# Fitting a minibinder to a DUF1292 protein

A phenylalanine, the first of two side by side in a loop, marks this site on a DUF1292 domain-containing protein from Peptoclostridium. The binder has 84 residues. All structures and outcomes here are computed predictions, untested by experiment.

Target: MEPFRIIVMEKDLESGMLTNEITSYKIDKGGELIGAVHAEKTADGYVIDIKLTTDRDLEDWEYSAVFDYYDIEALGEDIVSAEEDTSFFNPVWAVRLKMDDDDEKMEAIIQSLTERHMAELESVYEEIKDKREDYREFDETPHVLD

Starting binder: SIKIEVEVNGKIISLEQDPEKKGMSDEEAAAAIIQQLKNILLEMQENPPPDEPPITKEELEKILDEAKEELGVEKKMQFPFVKR

Predicted structure:
């Protein structure tokens, strides 16, 4: 188990670039599942954008199956929003958190979020491990599900 | 402090971490720099500056691997995000 320090950089809204480190947070585990982090200034203060992802390369069928079985409501405590982001090759869940000046509170929120993501992801992997045959035609030929 | 400079699409990205200021080891500071670089590259990929080509998955992986080698960070098969 390796501690991970999240470095939060602010996005400069004029340039669209990440420019300044504004804070950092330490979490105990799950850092490998955090794909990207930054903060944006809003009218109500800073919002932290965290992109949660998978810890392995996925085949096309696995990409579809993970999104199908992942319950995004598992992320829905102590957060502003969570949504699927299908614009990446890996599955991504974009989570927004309201930044609080209390570092210990923020570290607990982020650690809990990461642990809920880890738990849901593990559940999804277990659920889909015997469903490959259900998705083979989807990988080669588009298939409309649901 | 620990620093790197990386060129991406003609831009120089400079990153620095001072491990003593954060109570980090040199190894942790190097990992923090890699994290920052990854965040910057993914943001450029998601919202590319005007008149710049999108960064490919292969280019992003190469940049991160070279940075890890320069900083002495263990290379692992981490799959960076790539826009489709």
């Amino acid at each position: 188990m390796e501690p991970f320090r999240i470095i939060v950089m602010e996005k400069d809204l004029e340039s669209g670039m990440l420019t300044n480190e504004i804070t950092s947070y330490k979490i105990d585990k799950g850092g490998e599942l955090i794909g990207a982090v930054h903060a944006e200034k809003t009218a109500d203060g800073y919002v932290i954008d965290i992109k949660l992802t998978t810890d392995r390369d996925l085949e096309d069928w696995e990409y579809s199956a993970v999104f199908d079985y992942y319950d995004i409501e598992a992320l829905g405590e102590d957060i502003v929003s969570a949504e699927e982001d299908t614009s990446f090759f890996n599955p991504v869940w974009a989570v927004r958190l309201k930044m609080d000046d209390d570092d210990e509170k923020m570290e607990a929120i982020i650690q809990s979020l990461t642990e809920r993501h880890m738990a849901e992801l593990e559940s999804v992997y277990e659920e889909i491990k015997d469903k490959r045959e259900d998705y083979r035609e989807f990988d080669e030929t588009p298939h409309v599900l649901d | 402090s620990i620093k790197i400079e990386v060129e991406v699409n003609g831009k120089i990205i400079s990153l620095e971490q001072d491990p003593e200021k954060k109570g980090m080891s040199d190894e942790e500071a190097a990992a923090a720099i890699i994290q920052q670089l990854k965040n910057i590259l993914l943001e450029m990929q998601e919202n590319p500056p005007p008149d710049e080509p999108p960064i490919t998955k292969e280019e992003l992986e190469k940049i991160l691997d070279e940075a890890k080698e320069e900083l002495g960070v263990e290379k692992k098969m981490q799959f960076p995000f790539v826009k489709r």

Each mutant is made from, and compared with, the best design so far. Residues belong to the binder unless marked as the target's.

## Mutant 1

Problem: My budget covers only variants that improve binding. Does N39→S qualify?

Solution: It qualifies; predicted binding rises sharply. Both first-helix side chains hydrogen-bond to the backbone of target V37, and serine also touches target A36. The pose shifts: Q35 loses contacts, while Q17, K22 and A31 gain them with target I7, S24 and F4, respectively. The smaller residue may let the helix settle better. S39 is carried forward.

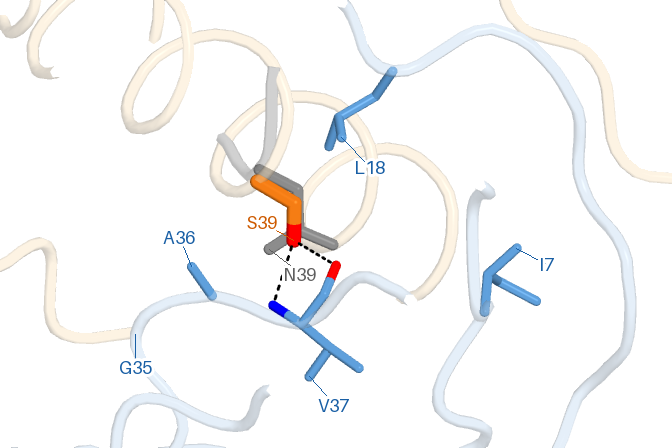
N39→S near target A36 and V37, with the old side chain gray, the new one orange and target residues blue. The close-ups each come from a single predicted structure, whose polar contacts are dashed; the text follows the consensus of the predictions, so the two can differ.

## Mutant 2

Problem: Should Q36→E be considered a gain-of-binding mutation?

Solution: No, it loses heavily in predicted binding, and the model cannot place the binder reliably. Q36, in the first helix, lies against target I7 and M9. A negative charge probably suits these greasy strand residues poorly. Q36 stays.

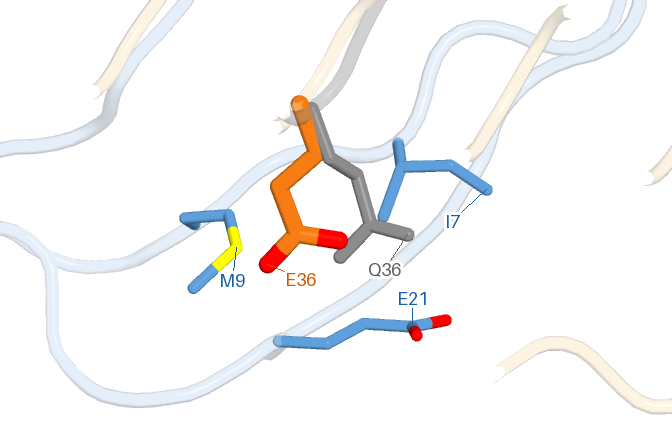
Q36→E overlaid on the earlier pose, with target I7, M9 and E21.

## Mutant 3

Problem: Is K38→M with K75→R and Q78→R an upgrade?

Solution: Yes, a predicted upgrade. In the first helix, M38 keeps lysine's contact with target G35 but drops a hydrogen bond. In the terminal loop, R75 trades a salt bridge with target E2 for one with target E32 and bonds to the backbone of target P3. R78 stays against target D55 and R56, adding a salt bridge to target D57. Arginine plausibly suits these acidic patches, but credit cannot be divided. All three are carried forward.

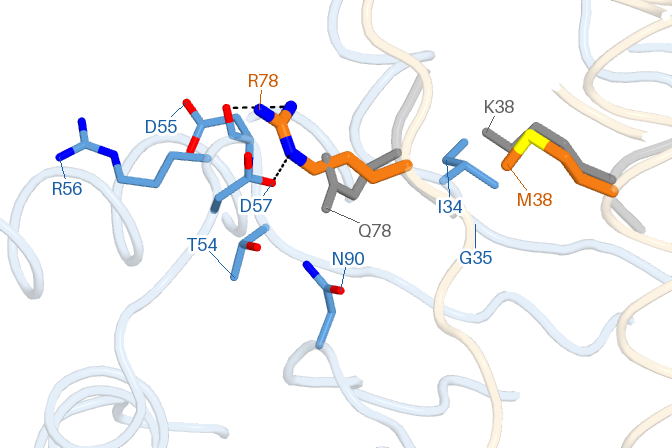
Q78→R and K38→M with target G35, D55, R56 and D57.

## Mutant 4

Problem: Would you call E43→D with R78→Y and K83→R a gain or a loss?

Solution: Seemingly neither; a predicted wash. D43, in the first helix, keeps the salt bridge to target K11 but leaves target L18. In the loop, Y78 exchanges the bridge to target D57 for contact with target E32 and L33, while R83 still lies along target S87 to F89. Gains may offset losses. None is adopted.

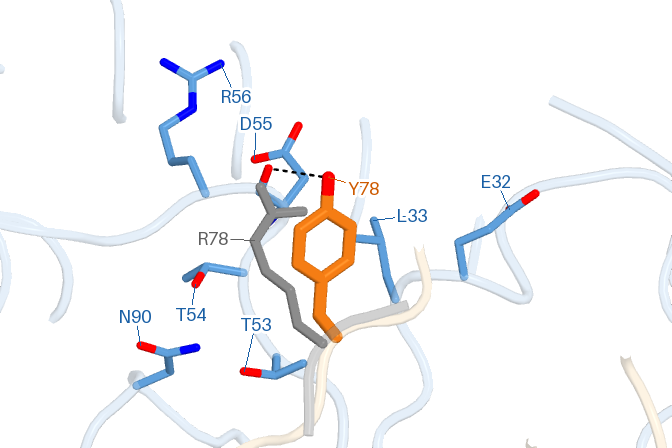
R78→Y with target E32, L33 and D55.

## Mutant 5

Problem: Q35→L with L42→V: keep or toss?

Solution: Keep both; predicted binding improves. Both sit in the first helix. L35 gives up a hydrogen bond to the backbone of target I7, retains target F4 and adds target I34 and G35, a nonpolar patch that likely suits leucine. V42 touches target A36, K51 and F88, just as leucine does. Neither mutation is tested alone.

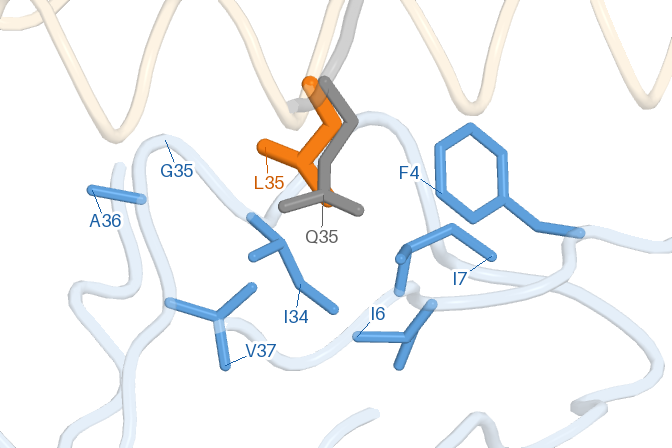
Q35→L with target F4, I7, I34 and G35.

## Mutant 6

Problem: On a budget reserved for improvements, does L35→Q with M38→K qualify?

Solution: It doesn't; predicted binding goes down. Q35 recovers its hydrogen bond but leaves target I34 and G35, and K38 only grazes target G35. This face of the helix appears to prefer nonpolar side chains, although the two reversions cannot be separated.

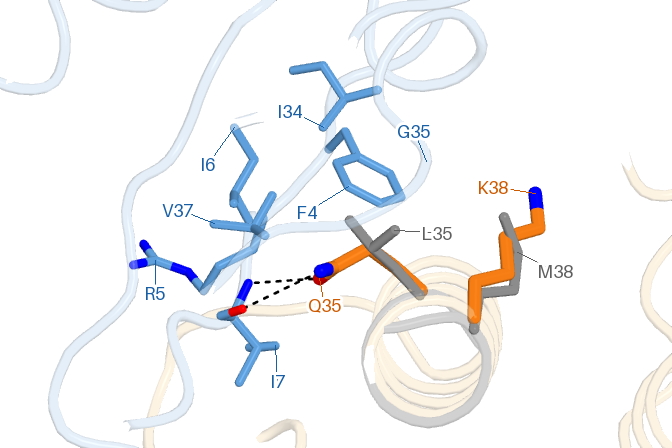
L35→Q and M38→K with target F4, I7, I34 and G35.

## Mutant 7

Problem: Should S39→N with R78→P count as a gain-of-binding variant?

Solution: No, it loses binding in the model. P78 lies against target E32, I34 and G35, abandoning arginine's contacts with target D55 to D57. N39 keeps serine's contacts, yet A31 leaves target F4. Mutant 1 suggests asparagine carries some of the cost, perhaps through its size.

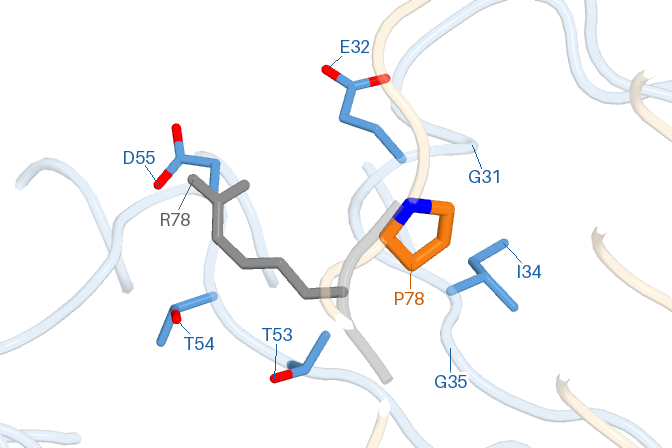
R78→P with target E32, I34, G35 and D55.

## Mutant 8

Problem: Is V42→L with E43→D and P80→D an upgrade?

Solution: No, a predicted downgrade. L42 keeps target F88 but loses target A36 and K51, while D43 retains its salt bridge. In the loop, P80 rests on target G35 and F88; aspartate instead hydrogen-bonds to target N90 and approaches target D57. Like-charge repulsion and lost packing may both contribute.

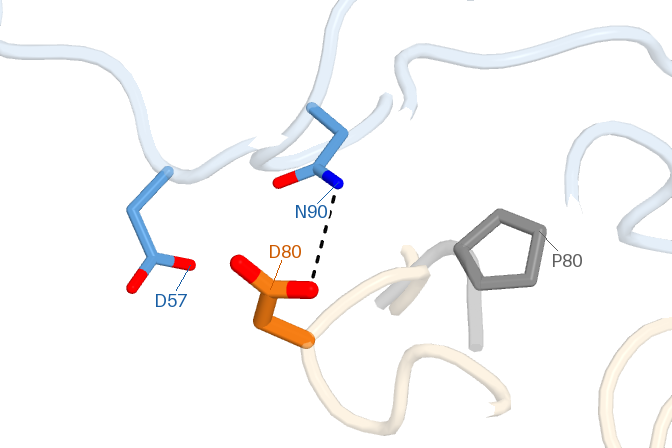
P80→D with target D57 and N90, the old binder overlaid on the new pose.

## Mutant 9

Problem: In your view, is E46→L a gain or a loss?

Solution: Seemingly neither, by prediction. E46, late in the first helix, pairs with target K51 but also sits near target D85. Leucine removes attraction and repulsion together while still touching target F88, so the effects may cancel. E46 stays.

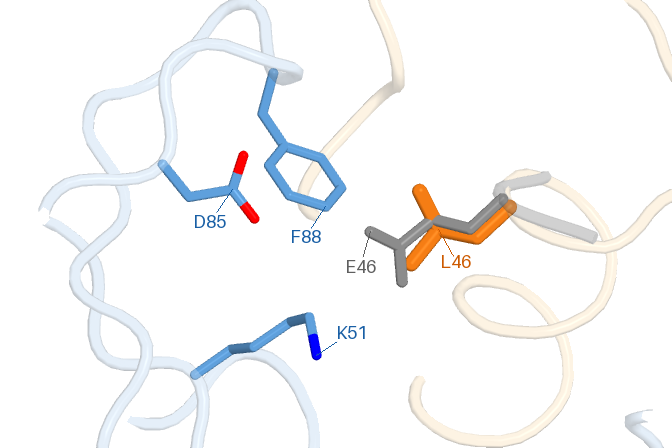
E46→L with target K51, D85 and F88.

## Mutant 10

Problem: A31→R with E46→F and N47→I: keep or toss?

Solution: Toss; predicted binding worsens. R31, in the first helix, reaches beyond target F4 to target E2 and P3. F46 exchanges its charged neighbors for target S87, and I47, just past the helix, finds target G16 and M17. Meanwhile, E28 and R75 lose target P3. The contacts identify no single cause.

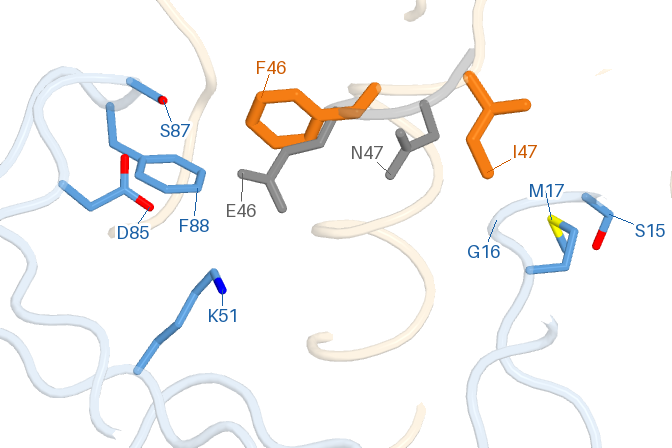
E46→F and N47→I with target G16, M17, S87 and F88.

## Mutant 11

Problem: I can fund only stronger binders. Does A32→W with V82→I qualify?

Solution: It doesn't; predicted binding falls steeply, and no dependable pose emerges. A32, in the first helix, sits against target I7, and loop residue V82 against target F88. Crowding by tryptophan seems likelier than harm from one extra carbon, but neither is isolated.

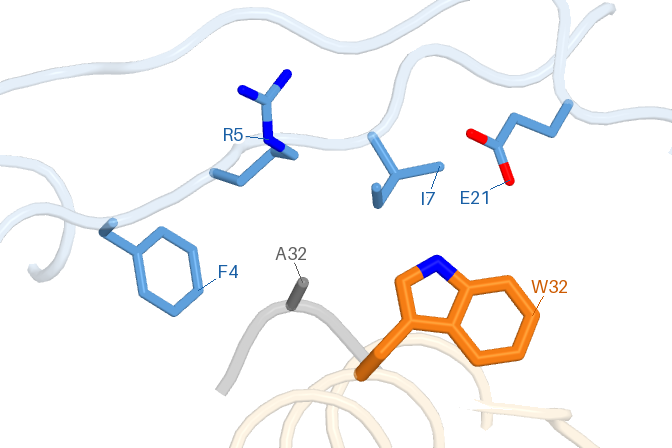
A32→W with target F4, R5, I7 and E21.

## Mutant 12

Problem: Should L35→I with R75→G be considered a gain-of-binding variant?

Solution: No, the predicted loss is large. Isoleucine, which branches nearer the backbone, loses target F4 and merely brushes target I34 and G35. Glycine gives up arginine's bonds to target P3 and E32, and the loop's contacts rearrange. Both helix fit and loop anchoring may suffer.

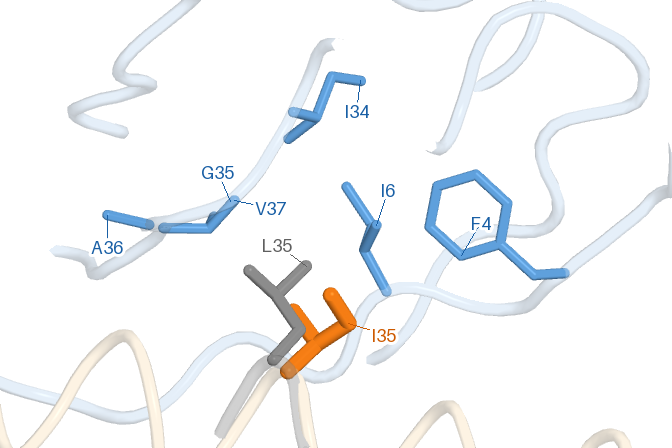
L35→I with target F4, I34 and G35.

## Mutant 13

Problem: Is K22→L with K57→E an upgrade?

Solution: No, a downgrade in the model. Loop residue 22 still holds target R5, but leucine loses target I7, S24 and the salt bridge to target E21. In the second helix, E57 loses lysine's contact with target F89. Shedding positive charge probably hurts against this acidic target.

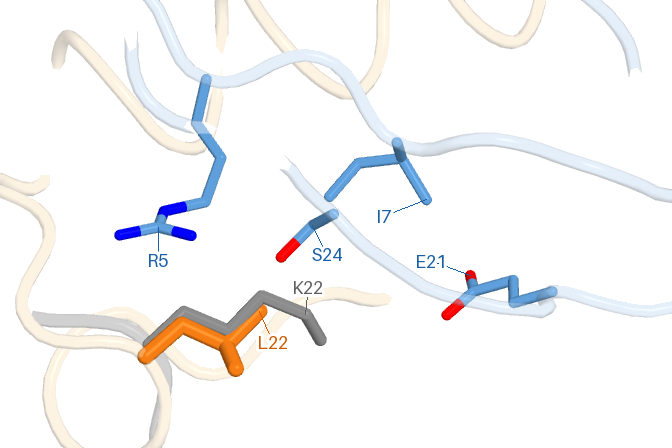
K22→L with target R5, I7, E21 and S24.

## Mutant 14

Problem: Would you judge F81→R a gain or a loss?

Solution: Seemingly a large loss of predicted binding, with the pose left uncertain. Loop residue F81 rests against target F89, and their backbones hydrogen-bond. Arginine could in principle keep that bond, so the aromatic side chain itself probably matters. F81 stays.

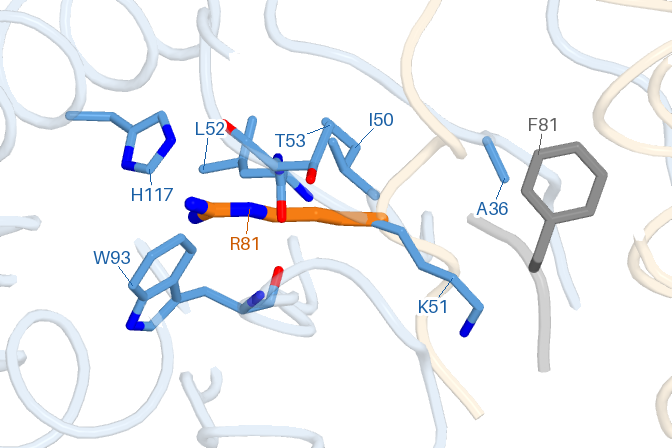
F81→R overlaid on the earlier pose, with target A36, K51 and T53.

## Mutant 15

Problem: Q17→M with E28→K and R78→Q: keep or toss?

Solution: Toss; predicted binding worsens greatly, leaving no trustworthy pose. Methionine cannot replace the hydrogen bond from strand residue Q17 to target E21. K28 reverses a first-helix charge beside target P3, and glutamine cannot form a salt bridge with target D57. Earlier designs dock with Q78, so it is unlikely to be the whole cause.

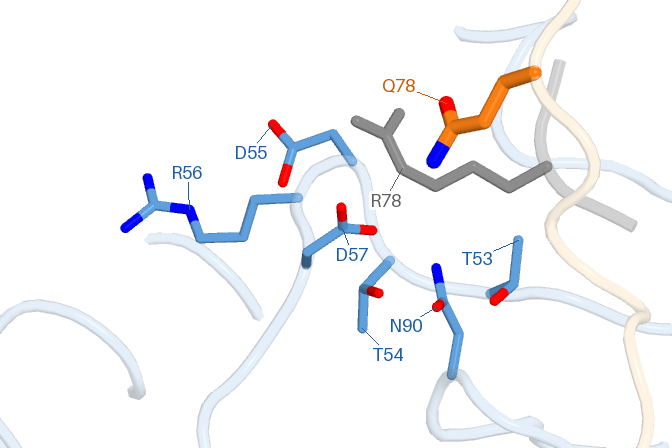
R78→Q with target D55, R56 and D57.

## Mutant 16

Problem: If only improvements earn funding, does E43→K with N47→H qualify?

Solution: It doesn't; predicted binding drops sharply, and the model settles on no clear pose. E43 pairs with target K11, whereas N47 has no lasting partner. Repulsion between the two lysines is the likelier explanation, though histidine may contribute.

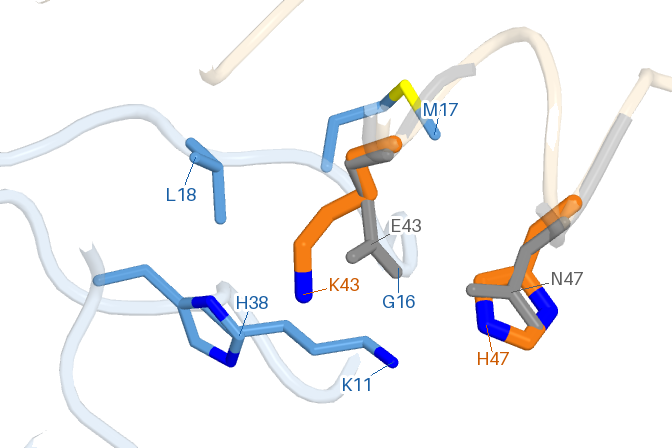
E43→K and N47→H overlaid on the earlier pose, with target K11, M17 and L18.

## Mutant 17

Problem: Should E43→Q with P80→L count as a gain-of-binding variant?

Solution: No, predicted binding is neutral. Q43 still lies against target K11 and L18, without the salt bridge. L80 extends proline's contacts to target K51, T53 and V92. Either the changes offset each other or neither matters much. Neither is adopted.

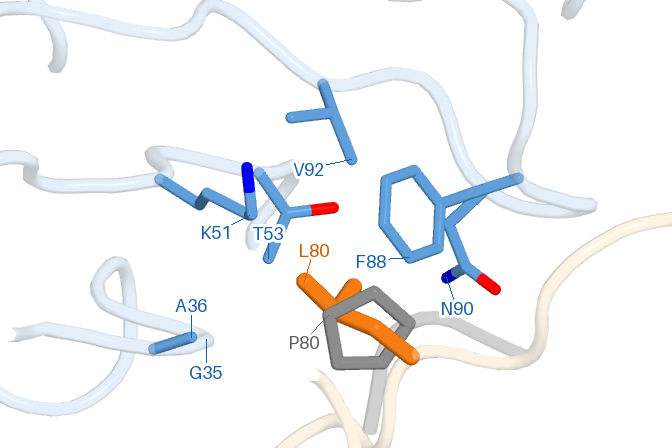
P80→L with target G35, K51, T53, F88 and V92.

## Mutant 18

Problem: Is E28→I with R75→A and K76→I an upgrade?

Solution: No, a predicted downgrade. I28 adds target F4 to its contact with target P3, and loop residue 76 only skims target E32 either way. A75 loses arginine's hydrogen bond and salt bridge. As in mutant 12, removing this anchor is a plausible but unproven cause.

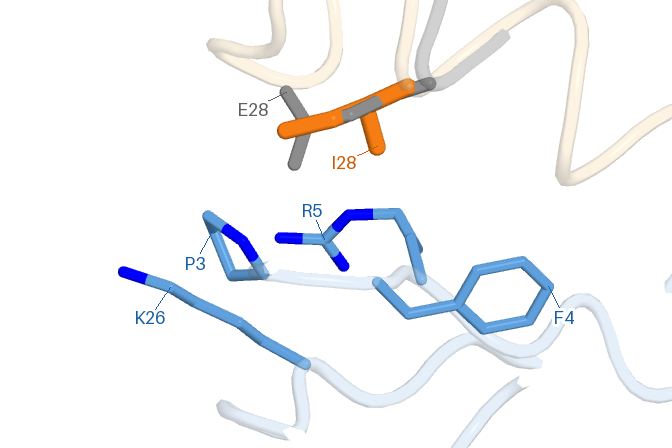
E28→I with target P3 and F4.

## What the target wants

The best design is mutant 5, carrying Q35→L, K38→M, N39→S, L42→V, K75→R and Q78→R. Its predicted binding is far better than the start's, and its modelled interface is confident.

Final binder: SIKIEVEVNGKIISLEQDPEKKGMSDEEAAAAIILQLMSILVEMQENPPPDEPPITKEELEKILDEAKEELGVERKMRFPFVKR

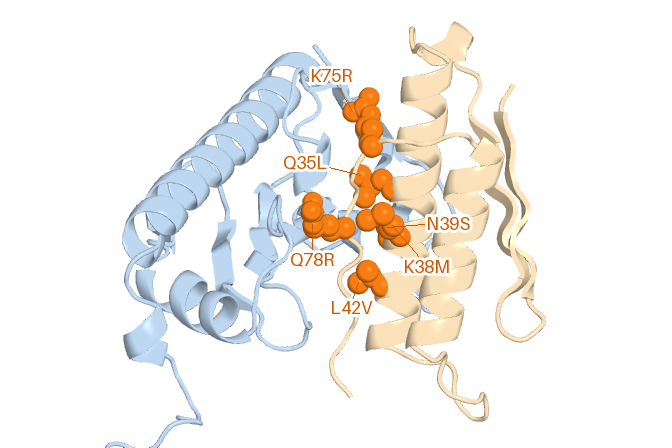
The final complex, with the target pale blue, the binder pale orange and side chains changed from the start as orange spheres.

Along the first helix, the predictions favor small serine at 39 and neutral glutamine at 36, the clearest single-position results. Grouped mutations also support nonpolar L35, M38 and V42 against target F4, I34 to A36 and F88, and a small residue at 32.

In the terminal loop, they favor aromatic F81 against target F89 and, less certainly, a nonpolar residue at 80. Around the edges, they lean toward K22, R75 and R78 facing target E21, E32 and D57, although a mutant with Y78 holds level. Position 43 appears to accept an acid or glutamine, and 46 accepts leucine.

The predictions argue against charge at 36 or 81 and, more tentatively, against bulk at 32, lysine at 43, an acid at 80 or a stripped-down side chain at 75.